Target, an EndoU domain-containing protein from Hydrogenophaga: MLKDNRFDMDHVLEGEINAKGKATGYHAELAADGEARIKPGAEISYNANGTYEAPVQIWDADKGKWVDKARESTFFPPSWSQARTEYEVSEAFKNKLPAPNGGWEGTSPSGIKMKFFWDSTNQRTTFYPLGGEQ

Starting binder, an 86-residue minibinder: SEALEEYLEEAGMEPYREDFERVSEIVAELRDTLSEEEFDRAIKALYEELLAEDGNPEFVRAMLLQGFLGFGFDEDEFERVSELLQ

Predicted complex (target, then binder):
């Protein structure tokens, strides 16, 4: 089984620059000091399940610049607090099933489907929400 | 790896464990030695080779993508390769 419930909340909430210099993560717009942001002027697409998608940038402090994420992020509903997000993610994880294309998928009490992976490098569970896939 | 073993057990794919492990090792070597563009071409070629041998595209995609769980997760790599193998 994936190692316990040590979720990579920093990846999801703040995003990160990986070892190859690529921007990853950032799937929740919570009221935190911005090391990550939706690209200024970006078009935002809203999904029927309450999630939304947008292009994002992550601040690379070592290089003093914003780095564009290669693909848009799918975000948890904008009304969710961090505490609600953690609750919903924890519930989806408890009920996750192996996905046909790899990893695991679970559905939260609010009906939001999520993808889960084990990050063996950082020894944490990585996750993000999935948009409307019907 | 431990995550790969758990995936196989939960998915009922234990009989294919050695195949998944072999593919995971190949993918890891390609990832470590090739540029991103060369890796993408190699993964697509490997997909076509495995599909020609076993015929089930969902199974072959699972085998290739679960290789990332065997040595490390990278959200960018997973999504990029998933699109490549669609």
């Amino acid at each position: 089984m994936l190692k316990d419930n040590r979720f990579d909340m920093d990846h999801v909430l703040e995003g990160e620059i990986n070892a190859k210099g690529k921007a990853t993560g950032y799937h929740a717009e919570l009221a935190a000091d911005g090391e990550a942001r939706i690209k200024p002027g970006a078009e935002i697409s809203y999904n029927a399940n309450g999630t939304y998608e947008a292009p994002v940038q992550i601040w690379d402090a070592d290089k003093g610049k914003w780095v564009d994420k290669a693909r848009e992020s799918t975000f948890f509903p904008p009304s969710w607090s961090q505490a609600r997000t953690e609750y919903e993610v924890s519930e989806a994880f408890k009920n996750k099933l192996p996905a046909p294309n790899g990893g695991w998928e679970g559905t939260s009490p609010s009906g939001i489907k999520m993808k889960f992976f084990w990050d063996s490098t950082n020894q944490r569970t990585t996750f993000y929400p999935l948009g409307g896939e019907q | 790896s431990e995550a790969l073993e758990e995936y196989l057990e939960e998915a009922g794919m234990e009989p294919y464990r050695e195949d998944f492990e072999r593919v995971s090792e190949i993918v890891a070597e390609l990832r470590d030695t090739l540029s991103e563009e060369e890796f993408d071409r190699a993964i697509k070629a490997l997909y076509e080779e495995l599909l020609a041998e076993d015929g089930n595209p969902e199974f072959v995609r699972a085998m290739l993508l679960q290789g990332f769980l065997g040595f490390g997760f990278d959200e960018d790599e997973f999504e990029r390769v998933s699109e490549l193998l669609q």

The site is built mostly from strands and loops. Target residues P98 to W104 face binder helices 1 and 4, while target F117 lies against helix 4, the following loop and helix 5. Acidic binder residues, chiefly in helix 5, meet a polar region that includes target H11, K20, K22, H27, K69 and R71. All structures and binding outcomes here come from computation, and none is measured. Each mutant is made from the incumbent, the best design so far, and compared with it.

The first mutant carries D74S, and its predicted binding is worse than that of the starting design. Binder D74, in the loop before helix 5, hydrogen-bonds to target N18. Serine is shorter and uncharged and may be a poorer partner, but the mutant cannot be placed reliably on the target, so its contacts are unknown.

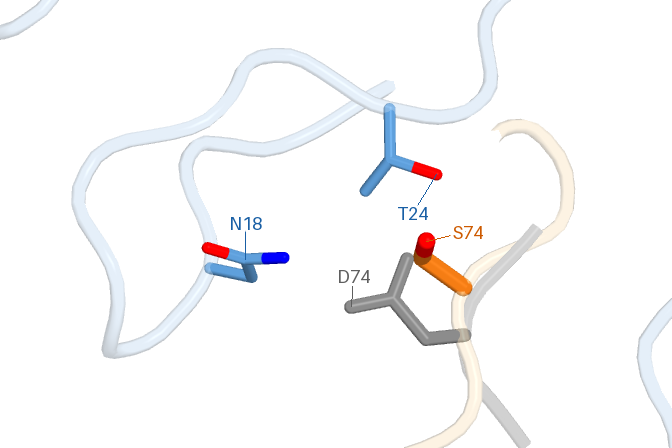
D74S near target N18 and T24, with the old side chain in gray, the new one in orange and target residues in blue. Only one of the repeated predictions is pictured each time, with dashes for its possible hydrogen bonds; the text goes by what most predictions agree on, which may be fewer bonds.

The A11V, E36Y mutant is expected to bind the target far worse. Binder A11 in helix 1 rests against target P98, and E36 in helix 3 forms a salt bridge with target K22. Valine may crowd the proline, and tyrosine gives up the charge pairing. No dependable pose emerges, and the two effects cannot be separated.

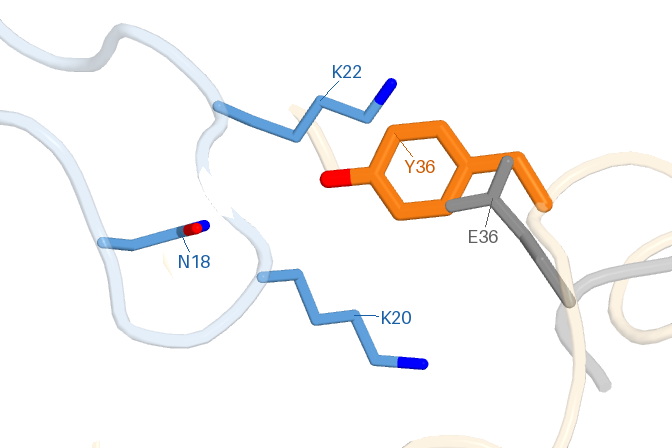
E36Y with target N18, K20 and K22.

Calculations indicate that F68I with L69I strongly favors complex formation. Both positions are in binder helix 4. Residue 68 makes no lasting target contact before or after, while residue 69 trades target W104 for G102 and stays against F117. Elsewhere, the links from binder D74 to target N18 and binder E77 to target K20 disappear. The branched isoleucine may fit this shallow surface better, or residue 68 may alter the binder's own packing, so the credit belongs to the pair. This mutant becomes the incumbent.

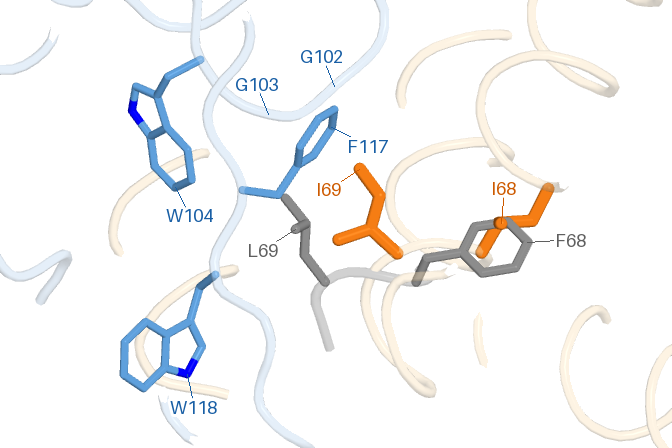
L69I and F68I with target G102, G103, W104, F117 and W118.

Computationally, the binder carrying E10S and D74K compares very unfavorably with the incumbent. Binder E10 in helix 1 lies against target P98 and hydrogen-bonds to W104, and binder D74 now forms a salt bridge with target K22. Serine shortens the first side chain, and lysine puts a positive charge near a target lysine. Repulsion is plausible, although the model settles on no trustworthy arrangement.

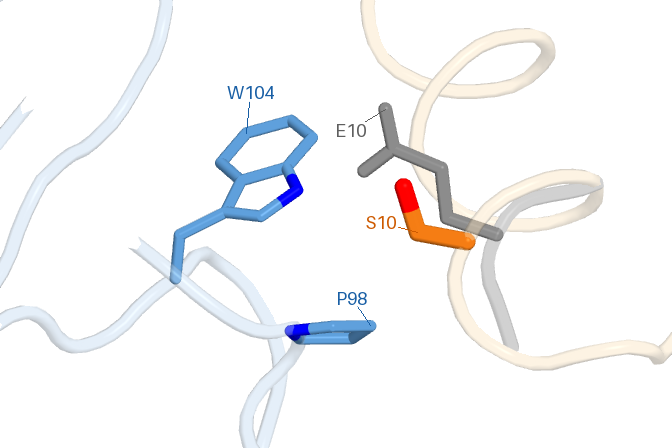
E10S with target P98 and W104.

After S82D, the binder is predicted to bind more tightly. Serine at this helix 5 position has no persistent target contact, whereas aspartate both touches and hydrogen-bonds to target N101. Binder F78 also comes to rest against N101. The longer carboxylate side chain appears to reach an amide that serine misses. S82D joins F68I and L69I in the incumbent.

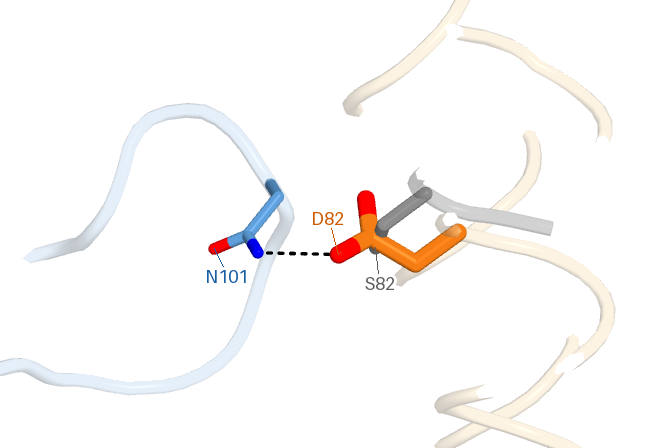
S82D with target N101.

Predicted binding after F78Q is far worse than that of the incumbent. Binder F78 in helix 5 packs against target N101, K115 and F117. Glutamine keeps only F117 of these and adds a hydrogen bond to the target W118 backbone. Binder I69 also loses target G102, and binder F73 loses target F117 and D119. The ring seems to support a cluster of nonpolar contacts that new hydrogen bonds do not replace.

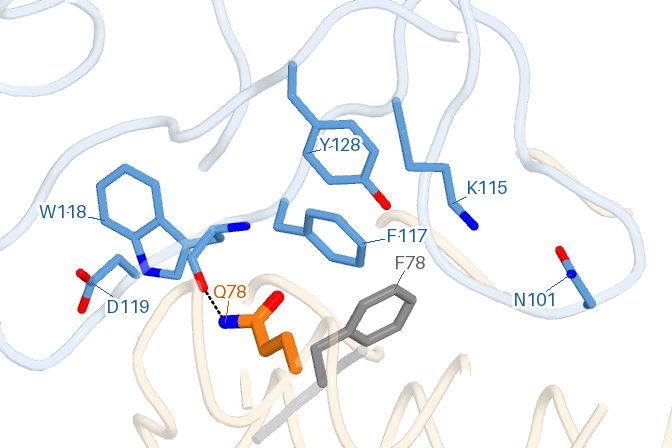
F78Q with target N101, K115, F117, W118, D119 and Y128.

The D74S mutant, now made in the current incumbent, is expected to bind far worse. Binder D74 hydrogen-bonds to target N18 in this background, and serine finds no stable partner. Binder D76 also loses its salt bridge with target K22, although binder E75 gains a bond to the target G25 backbone. Together with the earlier result, this suggests that the aspartate helps seat the start of helix 5.

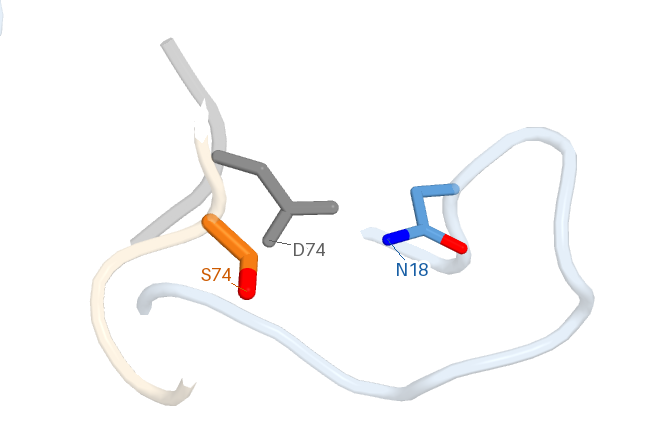
D74S with target N18.

Calculations indicate that L4I strongly disfavors complex formation. Neither side chain at this helix 1 position keeps contact with the target, so the interface offers no explanation. Isoleucine branches close to the backbone and may disturb the helix or its packing within the binder.

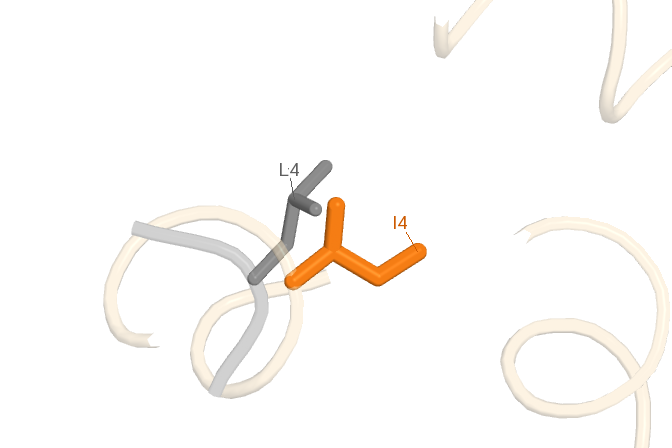
L4I, with no target residue close enough to be drawn.

Computationally, the binder carrying L8A fares far worse than the incumbent. This helix 1 position also lacks a regular target contact in either form, and a new backbone hydrogen bond from binder G70 to target S120 does not account for the decline. Removing most of the leucine may leave a cavity that loosens helix 1.

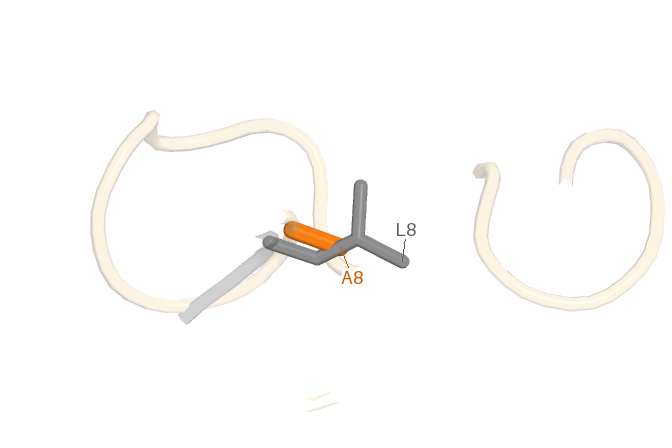
L8A, with no target residue near enough to show.

After E10A with F78Q, the binder is predicted to bind more loosely. Binder A10 touches target P98 and W104 but cannot form the glutamate's hydrogen bond, and binder Q78 again keeps target F117 while losing N101 and K115. Binder Y7, E36 and Q66 lose their links to target W104, K22 and G102, respectively. F78Q is the likelier cause, given its effect alone, although the decline here is smaller.

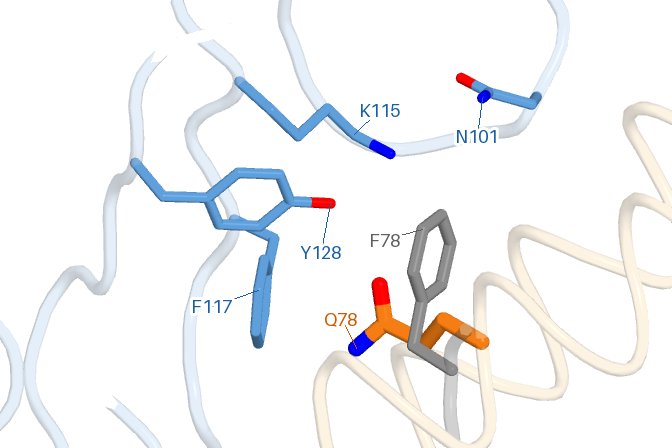
F78Q with target N101, K115, F117 and Y128.

Predicted binding after A62W with L65H is far below that of the incumbent. In binder helix 4, A62 only grazes target P100 and L65 lies against target N101. Tryptophan adds considerable bulk beside this loop, and histidine replaces a nonpolar side chain with a polar ring. Either could spoil the fit, and the resulting complex is too uncertain to say which.

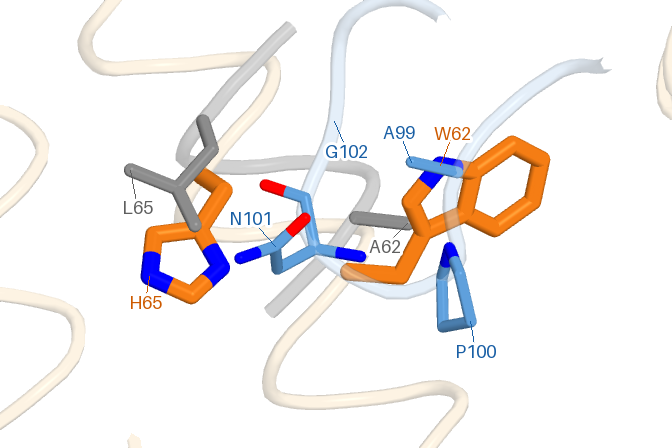
A62W and L65H with target A99, P100, N101 and G102.

The F78Y, E79Y mutant is expected to bind the target much worse. Binder Y78 still contacts target N101 and F117 and adds hydrogen bonds to N101 and K115. Its helix 5 neighbor Y79 keeps the glutamate's hydrogen bond to target Y128 and packs against Y128 and R71, while binder D82 stops packing against target N101. The added contacts do not explain the result. Burying a hydroxyl at 78 or removing a negative charge near target R71 may be costly, but neither edit is tested alone.

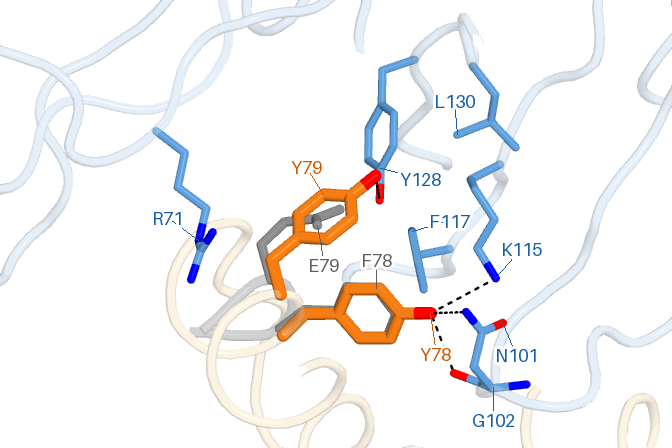
F78Y and E79Y with target R71, N101, K115, F117 and Y128.

Calculations indicate that E10A alone is roughly neutral toward complex formation. Alanine stays against target P98 and replaces the hydrogen bond to W104 with simple packing, while binder Y7 loses its contact with W104. The hydrogen bond therefore appears dispensable. This also casts suspicion on D74K in the earlier E10S, D74K mutant, although serine is not tested by itself at position 10. The incumbent keeps E10.

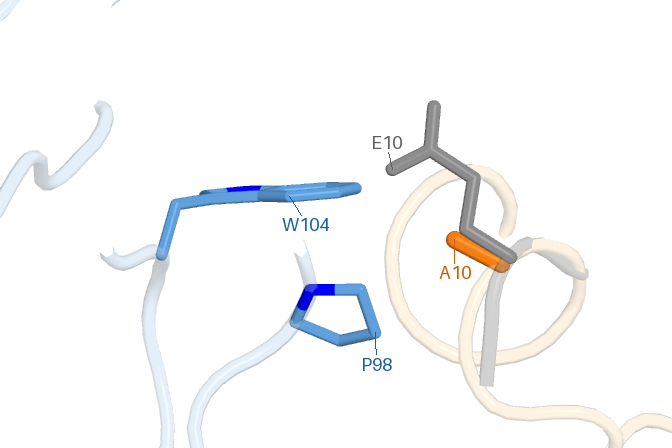
E10A with target P98 and W104.

Computationally, the binder carrying Y7H and A11Q compares very poorly with the incumbent. Binder Y7 in helix 1 spreads across target P98, G102, G103 and W104 and hydrogen-bonds to the A99 backbone, while binder A11 adjoins target P98. Histidine probably lacks the reach of tyrosine, and glutamine may be too large beside the proline. No credible pose is found to distinguish these possibilities.

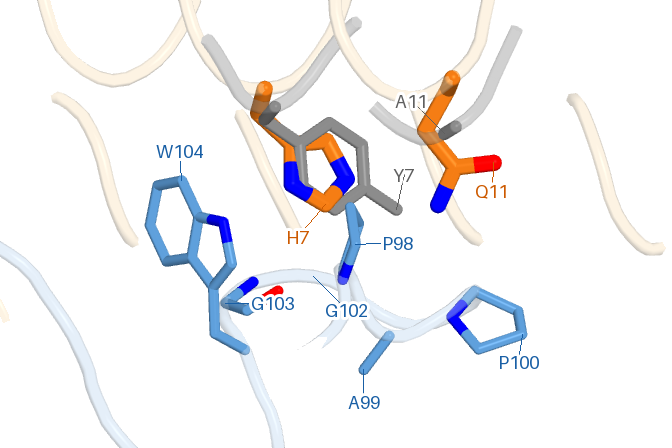
Y7H and A11Q with target P98, A99, P100, G102, G103 and W104.

After E36Q, the binder is predicted to bind much more loosely. Glutamine preserves the size of this helix 3 side chain but removes its charge, and the salt bridge to target K22 is lost with no contact in its place. Binder D74 pairs with K22 instead, evidently without compensating. The charge at 36 appears to matter, which also fits the earlier mutant containing E36Y.

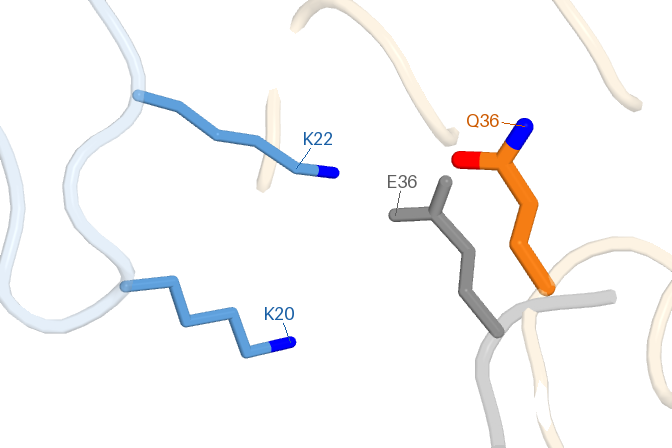
E36Q with target K20 and K22.

Predicted binding after E75N is much weaker than that of the incumbent. Binder E75, at the start of helix 5, hydrogen-bonds to target H11 and H27, packs against H11 and Y128, and forms a salt bridge with K69. The mutant has no well-defined placement on the target. Asparagine is shorter and neutral, and presumably cannot sustain this network.

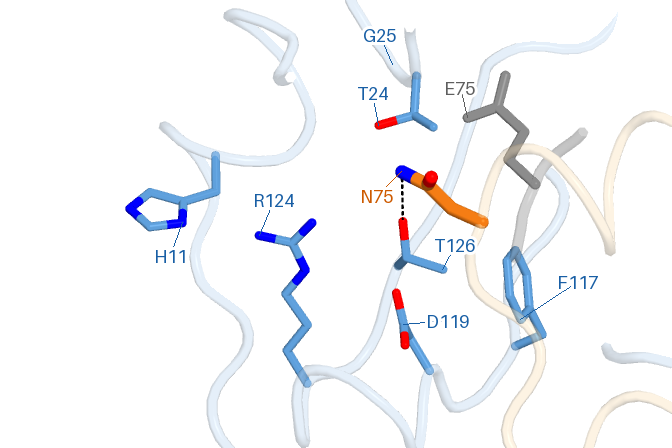
E75N with target H11, T24, G25, F117, D119, R124 and T126.

The F73Y mutant is expected to bind the target worse. Binder F73, in the loop before helix 5, packs against target F117, D119 and T126. Tyrosine retains F117 and T126 but loses D119 and gains no hydrogen bond, suggesting that its hydroxyl shifts the ring without finding a partner.

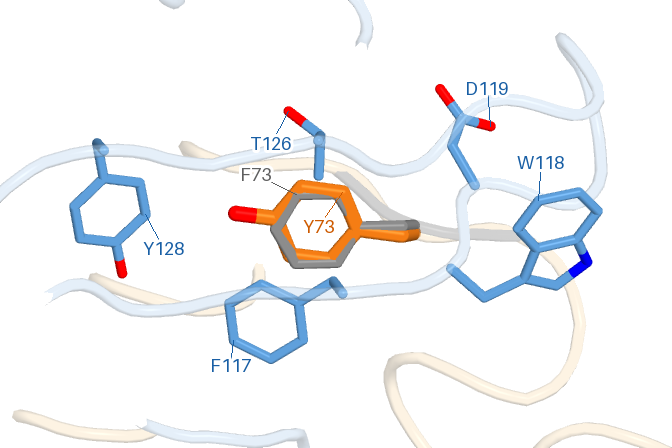
F73Y with target F117, W118, D119, T126 and Y128.

The best design overall carries F68I, L69I and S82D. It has a confidently modelled interface and is predicted to bind far better than the starting design.

Final binder: SEALEEYLEEAGMEPYREDFERVSEIVAELRDTLSEEEFDRAIKALYEELLAEDGNPEFVRAMLLQGIIGFGFDEDEFERVDELLQ

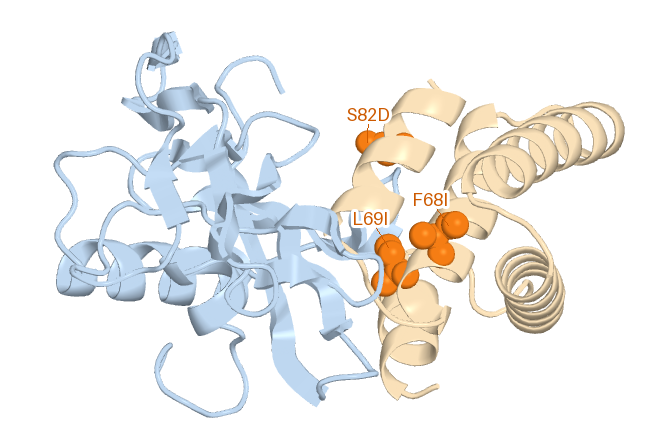
The whole final complex, with the target in pale blue, the binder in pale orange and side chains that differ from the start as orange spheres.

The predictions favor a binder that covers target F117 with nonpolar side chains and meets the neighboring basic region with carboxylates. The nonpolar contact rests on binder F73 and F78, with I69 favored as a pair with I68. The preferred acids are binder E36 for target K22, D74 near target N18 and K22, E75 for target H11, H27 and K69, and D82 for target N101. Binder Y7, A11, A62 and L65 along the target P98 to W104 stretch are best retained, as is binder E79, although the evidence for these comes only from paired edits. Binder position 10 accepts glutamate or alanine.

The predictions disfavor neutralizing or reversing the acids at binder positions 36, 74 and 75, making the side chains at 73 or 78 more polar, and replacing L4 with isoleucine or L8 with alanine, even though neither leucine holds a target contact. Extra hydrogen bonds do not by themselves improve predicted binding, and the favored one, from binder D82, is added while the nonpolar contacts stay intact.